Tuning a minibinder against a nuclear transport factor 2 family protein

The target, a nuclear transport factor 2 family protein from Pseudonocardiales, has this sequence: MSDTRADADTIRALEKQRFCAMRDGDVDVLDALYTDEMCYTHSNATRDTKASLLAKIRDQELRCTDVVHEPEDHVVVIGDTAVATGRVIGTVYVNGIAFKQCNRALAVWTRQGGRWRLIAYQSTPIPPVEGGPDQDDRSRRGTP

The 65-residue starting binder is: SEEALFRYAEHDFWKYKTFVKTPKGLRKYAKENLEIAEKVLARVKDPEKRAILKSYIREYREVLA

This is the structural model for those sequences.
């Protein structure tokens, strides 16, 4: 019988490990963290399998840097299923060209044989911040 | 690949057109997106994708004029 709080802490550590491996292009770590059935949906709605995602990373077509979970990450563990949600802010490099990322992400982990592995990932873009005059809090906030 | 580059630039334009409503926001994101779209255009060879990228660039430039 698992300790649900300990399992949630494990998932948070695995999420950190997964983001670091995406940043570093560490395909061996990602391979160990993904189920064979894993489905990866990017914020632009394109989709990769485990095999196609790892190939893009191995071939240096895709790299994510400065990708972090925001402090509001939430992990729910029910039995051998865990759902991690949160904000992901960073940069994806596609063939060396940088694209900013600001998304709400959902990751689904499953435990089989005592090992947690990612089975699904999907992110949804957070709308860009509107540049209205009142959104800039520099000098205009100098009055009571 | 050039397909991946194009799809990210297309997604930038879609987010800009869909979510940005104010003139100040339009100029901010047009400036940021223009620089990226020009870099992508330099690496994309497919004529149809190039025409689409040029249309994005033209719209961004009109906002910044």
């Amino acid at each position: 019988m698992s300790d649900t709080r300990a399992d949630a802490d494990t998932i948070r550590a695995l999420e950190k490990q997964r983001f670091c491996a995406m940043r570093d292009g560490d395909v061996d770590v990602l391979d160990a963290l993904y189920t064979d059935e894993m489905c990866y949906t990017h914020s632009n709605a394109t989709r990769d399998t485990k095999a196609s995602l790892l190939a893009k990373i191995r071939d240096q077509e895709l790299r994510c840097t400065d990708v972090v979970h925001e402090p509001e990450d939430h992990v729910v563990v029910i039995g051998d299923t865990a759902v991690a949600t949160g904000r992901v802010i960073g940069t994806v490099y596609v063939n060396g060209i940088a694209f900013k990322q600001c998304n709400r992400a959902l990751a689904v982990w499953t435990r089989q044989g005592g090992r947690w592995r990612l089975i699904a990932y999907q992110s949804t873009p957070i709308p860009p911040v509107e540049g209205g005059p009142d959104q800039d809090d520099r000098s205009r906030r100098g009055t009571p | 690949s050039e397909e991946a580059l194009f799809r990210y630039a297309e997604h930038d334009f879609w987010k800009y057109k869909t979510f940005v409503k104010t003139p100040k926001g339009l100029r901010k994101y047009a400036k940021e997106n223009l620089e990226i779209a020009e870099k992508v255009l330099a690496r994309v060879k497919d004529p149809e994708k190039r025409a689409i990228l040029k249309s994005y660039i033209r719209e961004y430039r009109e906002v910044l004029a």

The site centers on a hydrophobic patch formed by the target's strand residues Val92, Val94, Ile97 and Phe99. Around it lie the polar Ser43, Asn44 and Asn95, and a proline-rich stretch from Pro125 to Glu130. The binder meets this surface with its first two helices and the loop between them. Every structure here, and every gain, loss or tie, is computed rather than measured. Each step makes one or more swaps in the binder and is compared with the best design so far.

What does p.Ile36Met do in the second helix, where isoleucine rests on the target's Phe99? It is predicted to bind worse. Methionine reaches the target's Ala98 instead, so a long, flexible chain may be a poor way to cover the aromatic ring.

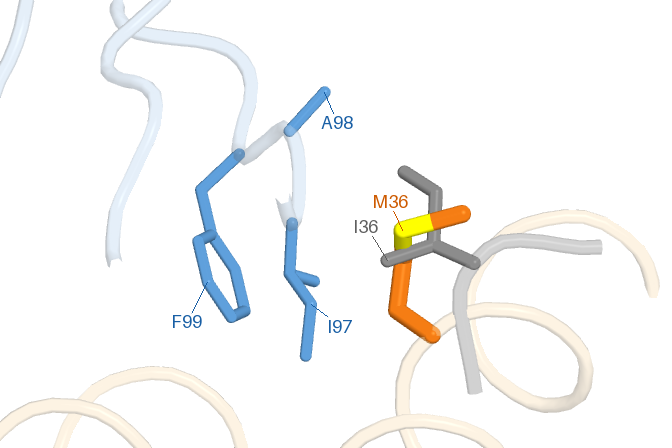
The swap p.Ile36Met near the target's Ile97, Ala98 and Phe99, with the old side chain gray, the new one orange and target residues blue. In every panel, a dashed line is a polar contact in that particular model; the discussion ignores those that don't recur across predictions.

How about p.Phe19Gln, replacing a ring that lies against the target's Pro127 and Pro128? The design ranks worse. Glutamine keeps only Pro127, and the binder's Tyr29 loses its hold on the target's Val129. Prolines offer a nonpolar surface, which an amide probably suits less well.

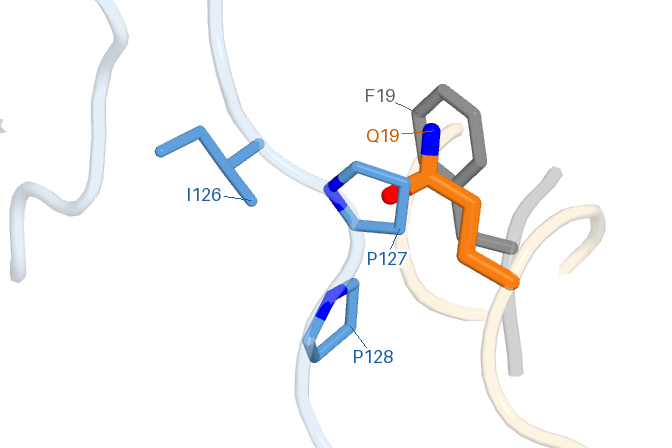
The swap p.Phe19Gln beside the target's Ile126, Pro127 and Pro128.

What if that swap has company, in p.Leu5Thr + p.Phe19Gln? Besides the ring on the prolines, this replaces a leucine touching the target's Val94, Asn95, Ile97 and Phe99. Again the pair is expected to hurt. Threonine keeps the hydrophobic partners but drops Asn95, and the losses around position 19 recur. Glutamine alone already ranked worse, so threonine's share is unclear.

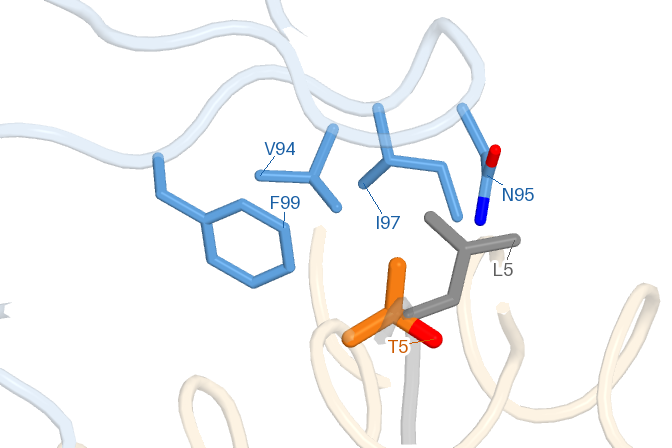
The swap p.Leu5Thr with the target's Val94, Asn95, Ile97 and Phe99.

What comes of p.Ala4Leu, where a first-helix alanine only grazes the target's Glu61 and Val94? It is predicted to bind far better and becomes the best design so far. Leucine reaches the target's Thr46, Lys56 and Val94, and the binder's Tyr8 gains a hydrogen bond to the target's His42. The larger side chain probably fills space left empty at the edge of the hydrophobic patch.

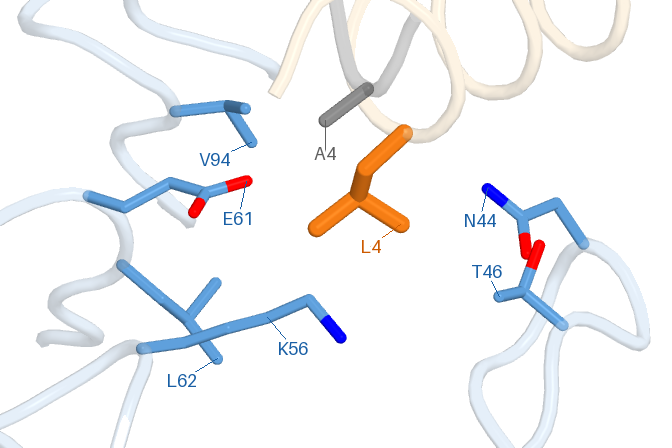
The swap p.Ala4Leu among the target's Thr46, Lys56, Glu61 and Val94.

With Leu4 in place, how does p.His11Asp + p.Phe19Tyr fare? His11 hydrogen-bonds to the backbone of the target's Ser43 and touches Asn44 and Pro125, while Phe19 covers Pro127 and Pro128. This version ranks worse. Tyrosine keeps both prolines, but aspartate retains only Asn44. The lost Ser43 bond is the likelier cause, though neither swap is tried alone.

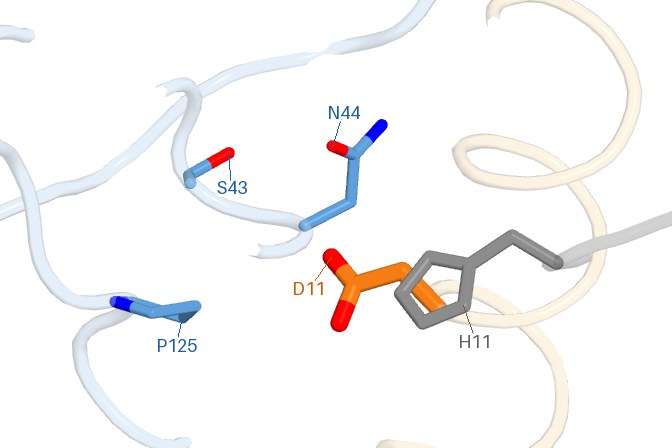
The swap p.His11Asp near the target's Ser43, Asn44 and Pro125.

Next, what about p.Leu4Ile + p.Leu5Met? Leu4 contacts the target's Thr46, Lys56 and Val94, and Leu5 contacts Val94, Ile97 and Phe99. Predicted binding gets worse. Isoleucine gives up Thr46 despite a new backbone hydrogen bond to Asn44, methionine trades Ile97 for Asn95, and the binder's Tyr8 loses its hydrogen bond. All these side chains are hydrophobic, so shape seems to matter here.

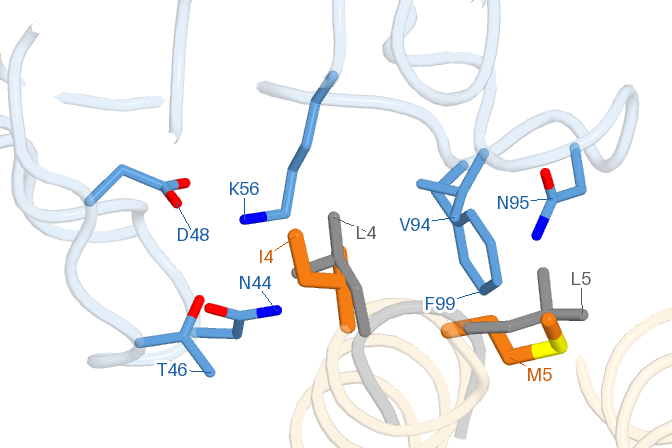
The swaps p.Leu4Ile + p.Leu5Met with the target's Asn44, Thr46, Lys56, Val94, Asn95 and Phe99.

What happens with p.Ser1Ala, at a terminal residue with a backbone hydrogen bond to the target's Glu61? The ranking holds about level, and Ser1 stays. Alanine makes a backbone bond to the target's Asn95 instead, suggesting that the hydroxyl is dispensable.

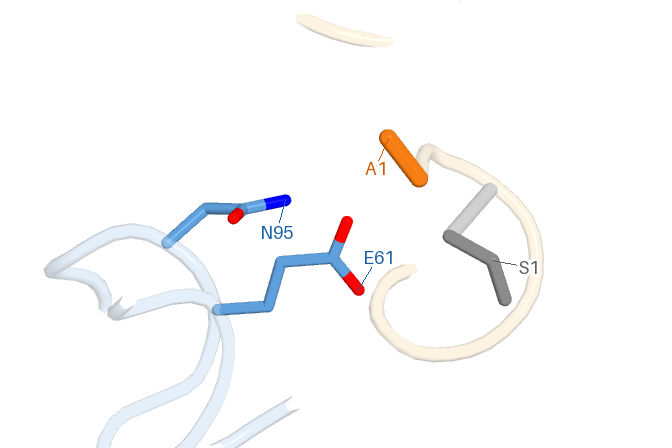
The swap p.Ser1Ala with the target's Glu61 and Asn95.

Where does p.Tyr8His + p.Lys21Ile lead? Tyr8 bonds to the target's His42 and lies against Asn44, Val92, Val94 and Phe99, while Lys21 has a backbone hydrogen bond to Glu130. The result is predicted to bind far worse. Isoleucine preserves that backbone bond, but histidine keeps only Val94 and Phe99. A smaller, more polar ring probably underfills this spot, although the two swaps cannot be separated.

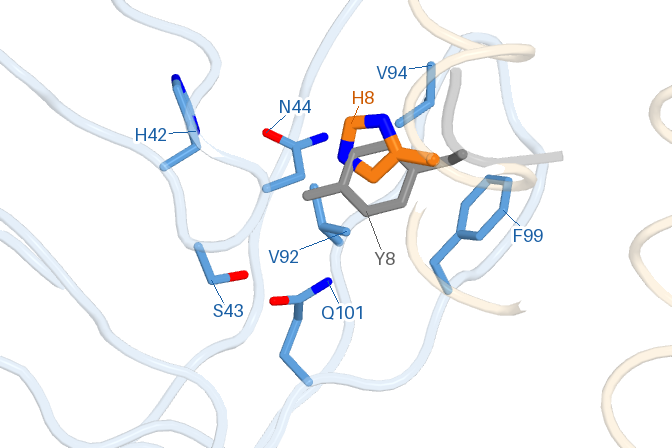
The swap p.Tyr8His among the target's His42, Asn44, Val92, Val94 and Phe99.

What is the effect of p.Thr22Ser + p.Ala51Lys? Thr22, in the loop, touches and hydrogen-bonds to the target's Glu130, and Ala51, in the third helix, has no lasting partner on the target. The design ranks about the same and is set aside. Serine keeps the hydrogen bonds and lysine stays clear of the target, so threonine's methyl group appears to add little.

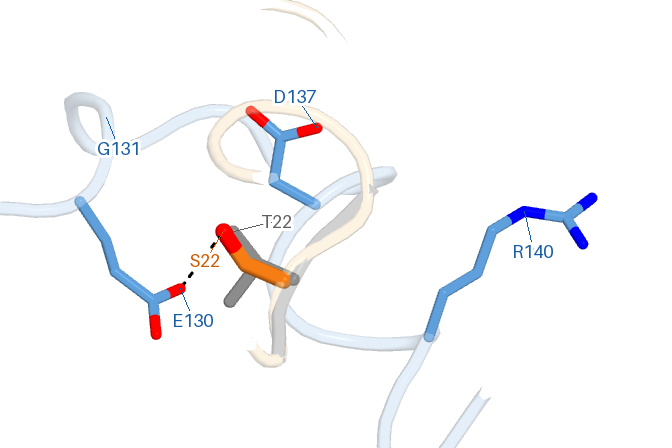
The swap p.Thr22Ser near the target's Glu130 and Gly131, with the old binder laid onto the new pose.

How does p.Asp12Asn + p.Lys39Arg turn out, given that Asp12 just brushes the target's Phe99 and Lys39 leans on Ile97? It is expected to hurt. Both new residues keep those contacts, while the binder's Val20 slips off the target's Pro128. The contacts offer no clear explanation.

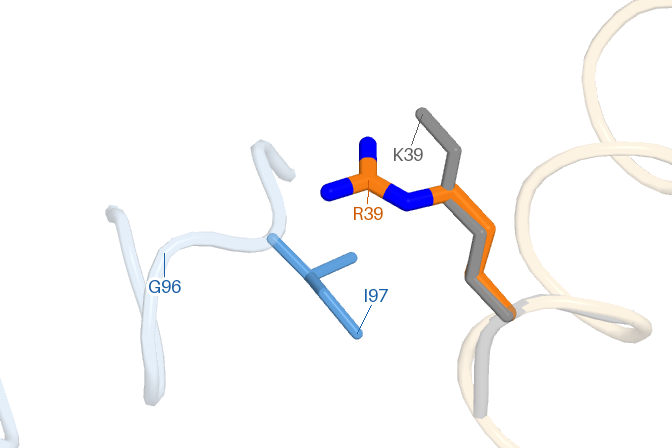
The swap p.Lys39Arg beside the target's Gly96 and Ile97, with the old binder laid onto the new pose.

And p.Arg7Glu + p.Phe19Ile? Arg7 only skims the target's Asn44 and Thr46, and Phe19 sits on Pro127 and Pro128. Predicted binding is essentially unchanged, so neither swap is kept. Glutamate remains peripheral, and isoleucine shifts to the target's Pro125 and Ile126. Position 19 may need nonpolar bulk more than a ring as such.

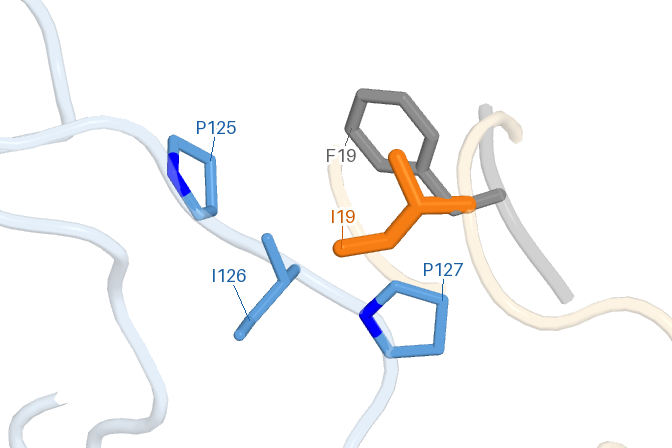
The swap p.Phe19Ile with the target's Pro125, Ile126 and Pro127, the old binder laid onto the new pose.

What does p.Tyr16Phe + p.Ile36Thr bring? Tyr16 has no regular contact with the target, and Ile36 rests on its Phe99. The pair ranks better and joins Leu4 in the best design so far. Phe16 stays off the target, while threonine, branched like isoleucine, keeps the Phe99 contact that methionine lost. The binder's Leu4 now reaches the target's Glu61, and His11 gains another hydrogen bond to Ser43, though Tyr8 loses its bond to His42. A subtle reseating may explain the gain, but neither swap can claim it alone.

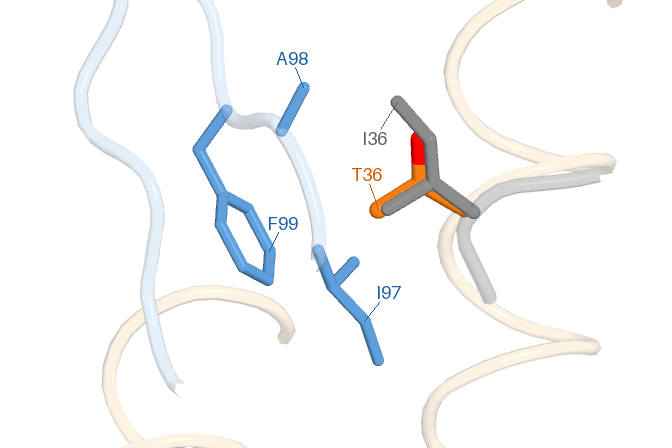
The swap p.Ile36Thr near the target's Ile97, Ala98 and Phe99.

What follows from p.Tyr8Phe + p.Arg43Ile? Tyr8 now lies on the target's Val92, Val94 and Phe99, and the binder's Arg43 touches Ile97 and bonds to the Asn95 backbone. This ranks about even and is not carried forward. Phenylalanine keeps tyrosine's partners and adds Asn44, while isoleucine keeps Ile97 without the bond. Neither the hydroxyl nor that bond looks essential, unless the changes offset each other.

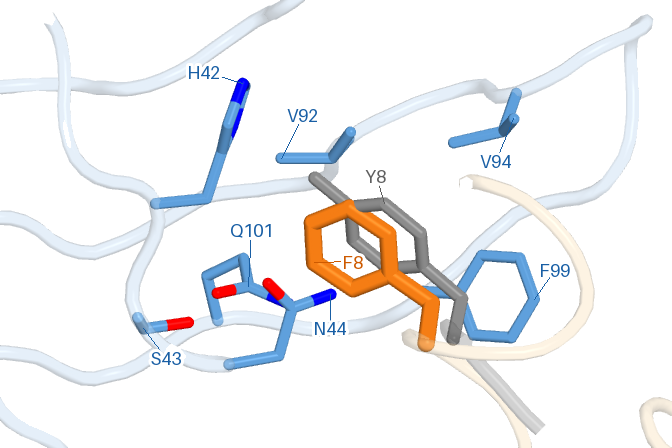
The swap p.Tyr8Phe among the target's Asn44, Val92, Val94 and Phe99.

How do two lysine swaps, p.Lys15Ser + p.Lys21Gln, play out? Lys15 lies along the target's Pro125 and bonds to the Lys100 backbone, and Lys21 has its backbone bond to Glu130. The design ranks far worse. Serine makes only a glancing contact with Pro128, glutamine loses steady touch with the target, and the binder's Ser1 and Leu4 let go of the target's Glu61. Serine is probably too short to do lysine's job, but either swap could contribute.

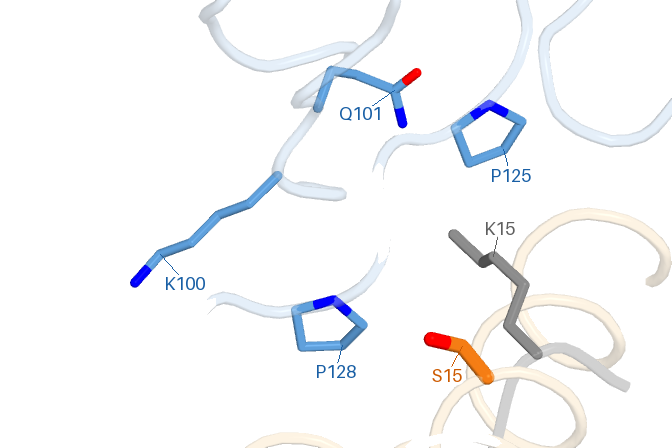
The swap p.Lys15Ser with the target's Lys100, Pro125 and Pro128.

What about p.Lys24Arg + p.Lys39Arg, where Lys24 forms a salt bridge with the target's Asp137 and Lys39 leans on Ile97? The prediction hardly moves, and both lysines stay. Arg24 loses the bridge and only grazes Glu130 and Gly131, while Arg39 keeps Ile97. That outlying salt bridge seems to count for little.

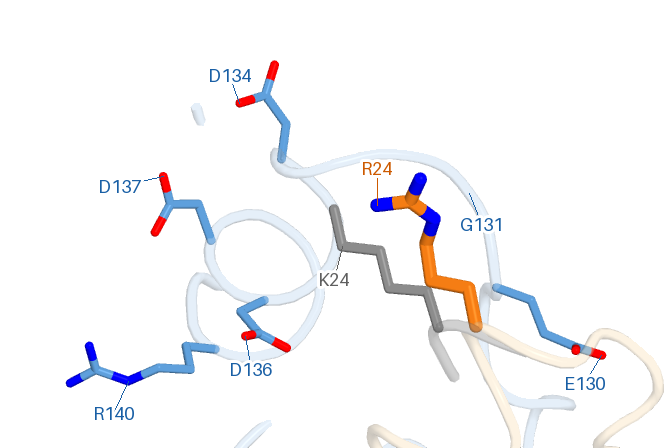
The swap p.Lys24Arg near the target's Glu130, Gly131 and Asp137.

What does p.Tyr8Trp + p.Lys49Leu yield? Tyr8 covers the target's Val92, Val94 and Phe99, while Lys49, in the third helix, makes no sustained contact. The pair is predicted to bind better, and both swaps enter the best design so far. Tryptophan keeps those partners and extends to the target's His42, Asn44 and Gln101, while Leu49 stays off the interface. The broader ring is the likely reason, fitting the trend from histidine through phenylalanine, though it is never tried alone.

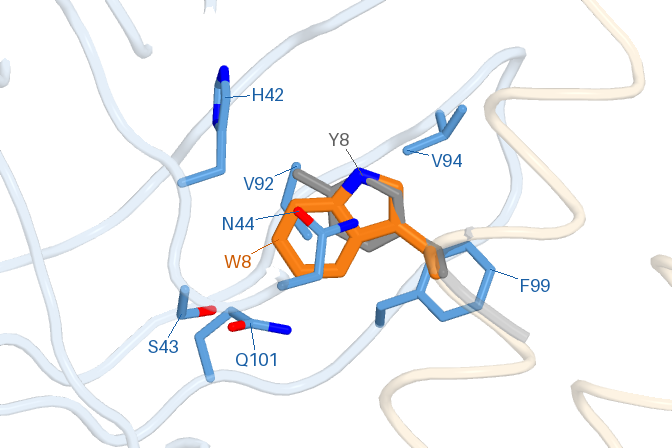
The swap p.Tyr8Trp among the target's His42, Asn44, Val92, Val94, Phe99 and Gln101.

How does p.Ser1Pro + p.Lys28Gln compare? Ser1 has its backbone bond to the target's Glu61, and Lys28 lightly brushes Val129. This one ranks worse. Proline loses the bond and only skims Asn95, and glutamine just reaches Arg141. The binder's Lys21 and Thr22 also lose their backbone bonds to the target's Glu130, so a loosened loop may be responsible.

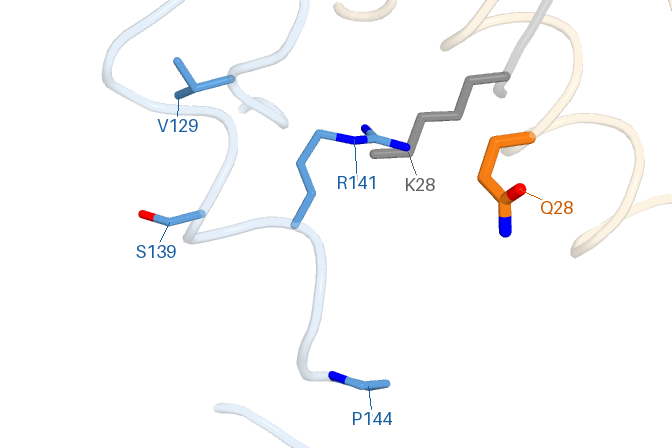
The swap p.Lys28Gln near the target's Val129 and Arg141.

What does p.Arg7Gln do, now that the arginine rests against the target's Thr46? It is predicted to bind about as well, and Arg7 remains. Glutamine only grazes Asn44 and Thr46. As the earlier glutamate suggested, charge at this edge position appears unimportant.

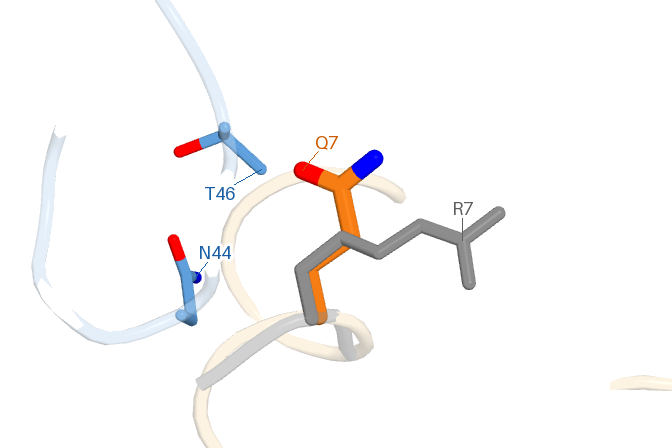
The swap p.Arg7Gln beside the target's Asn44 and Thr46.

What is the result of p.His11Leu + p.Tyr29Gly? His11 hydrogen-bonds to the target's Ser43 and touches Asn44, and Tyr29 lies on Pro128 and Val129, bonding to the latter's backbone. The combination is expected to hurt. Leucine stays against Ser43 and Asn44 but its side chain cannot form hydrogen bonds, and glycine loses the target altogether. Either loss could matter, and glycine may also weaken the second helix.

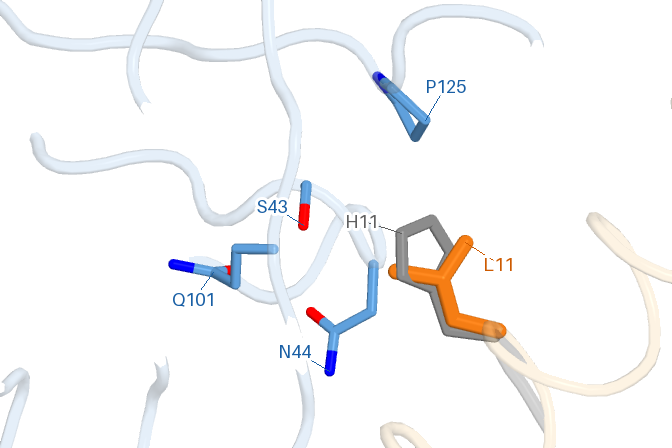
The swap p.His11Leu with the target's Ser43, Asn44 and Pro125.

The best design overall carries p.Ala4Leu + p.Tyr8Trp + p.Tyr16Phe + p.Ile36Thr + p.Lys49Leu. It ranks far better than the start, and its interface is predicted with confidence.

Its sequence is: SEELLFRWAEHDFWKFKTFVKTPKGLRKYAKENLETAEKVLARVKDPELRAILKSYIREYREVLA

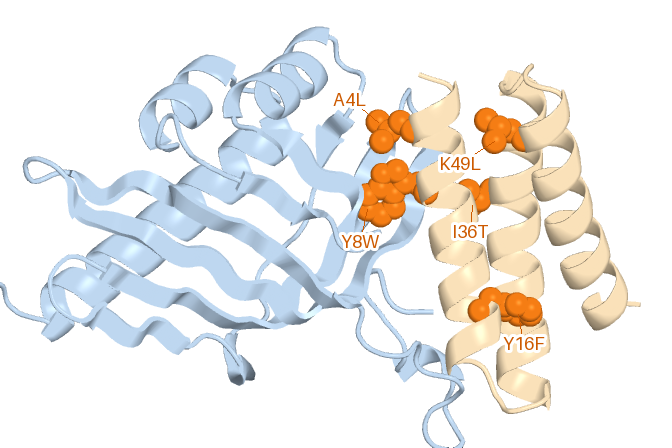
The final complex, with the target pale blue, the binder pale orange and the side chains that differ from the start as orange spheres.

Above all, the predictions favor filling the area around the target's Val92, Val94 and Phe99 from the binder's first helix. Leucine at position 4 is the clearest single gain, and the better designs pair it with leucine at 5 and a large aromatic at 8, preferably tryptophan. At 36, a compact branched side chain suits the target's Phe99.

Around that core, the predictions favor a hydrogen-bonding histidine at binder position 11 facing the target's Ser43, and a long side chain such as lysine at 15. The target's proline-rich stretch is best met by a nonpolar side chain at 19, tyrosine at 29 and a loop at 21 and 22 that keeps its hydrogen bonds to Glu130. Positions 7 and 24 look tolerant. The predictions argue against glutamine at 19 and methionine at 36 and, on the weaker evidence of paired swaps, against histidine at 8, aspartate or leucine at 11, serine at 15 and glycine at 29.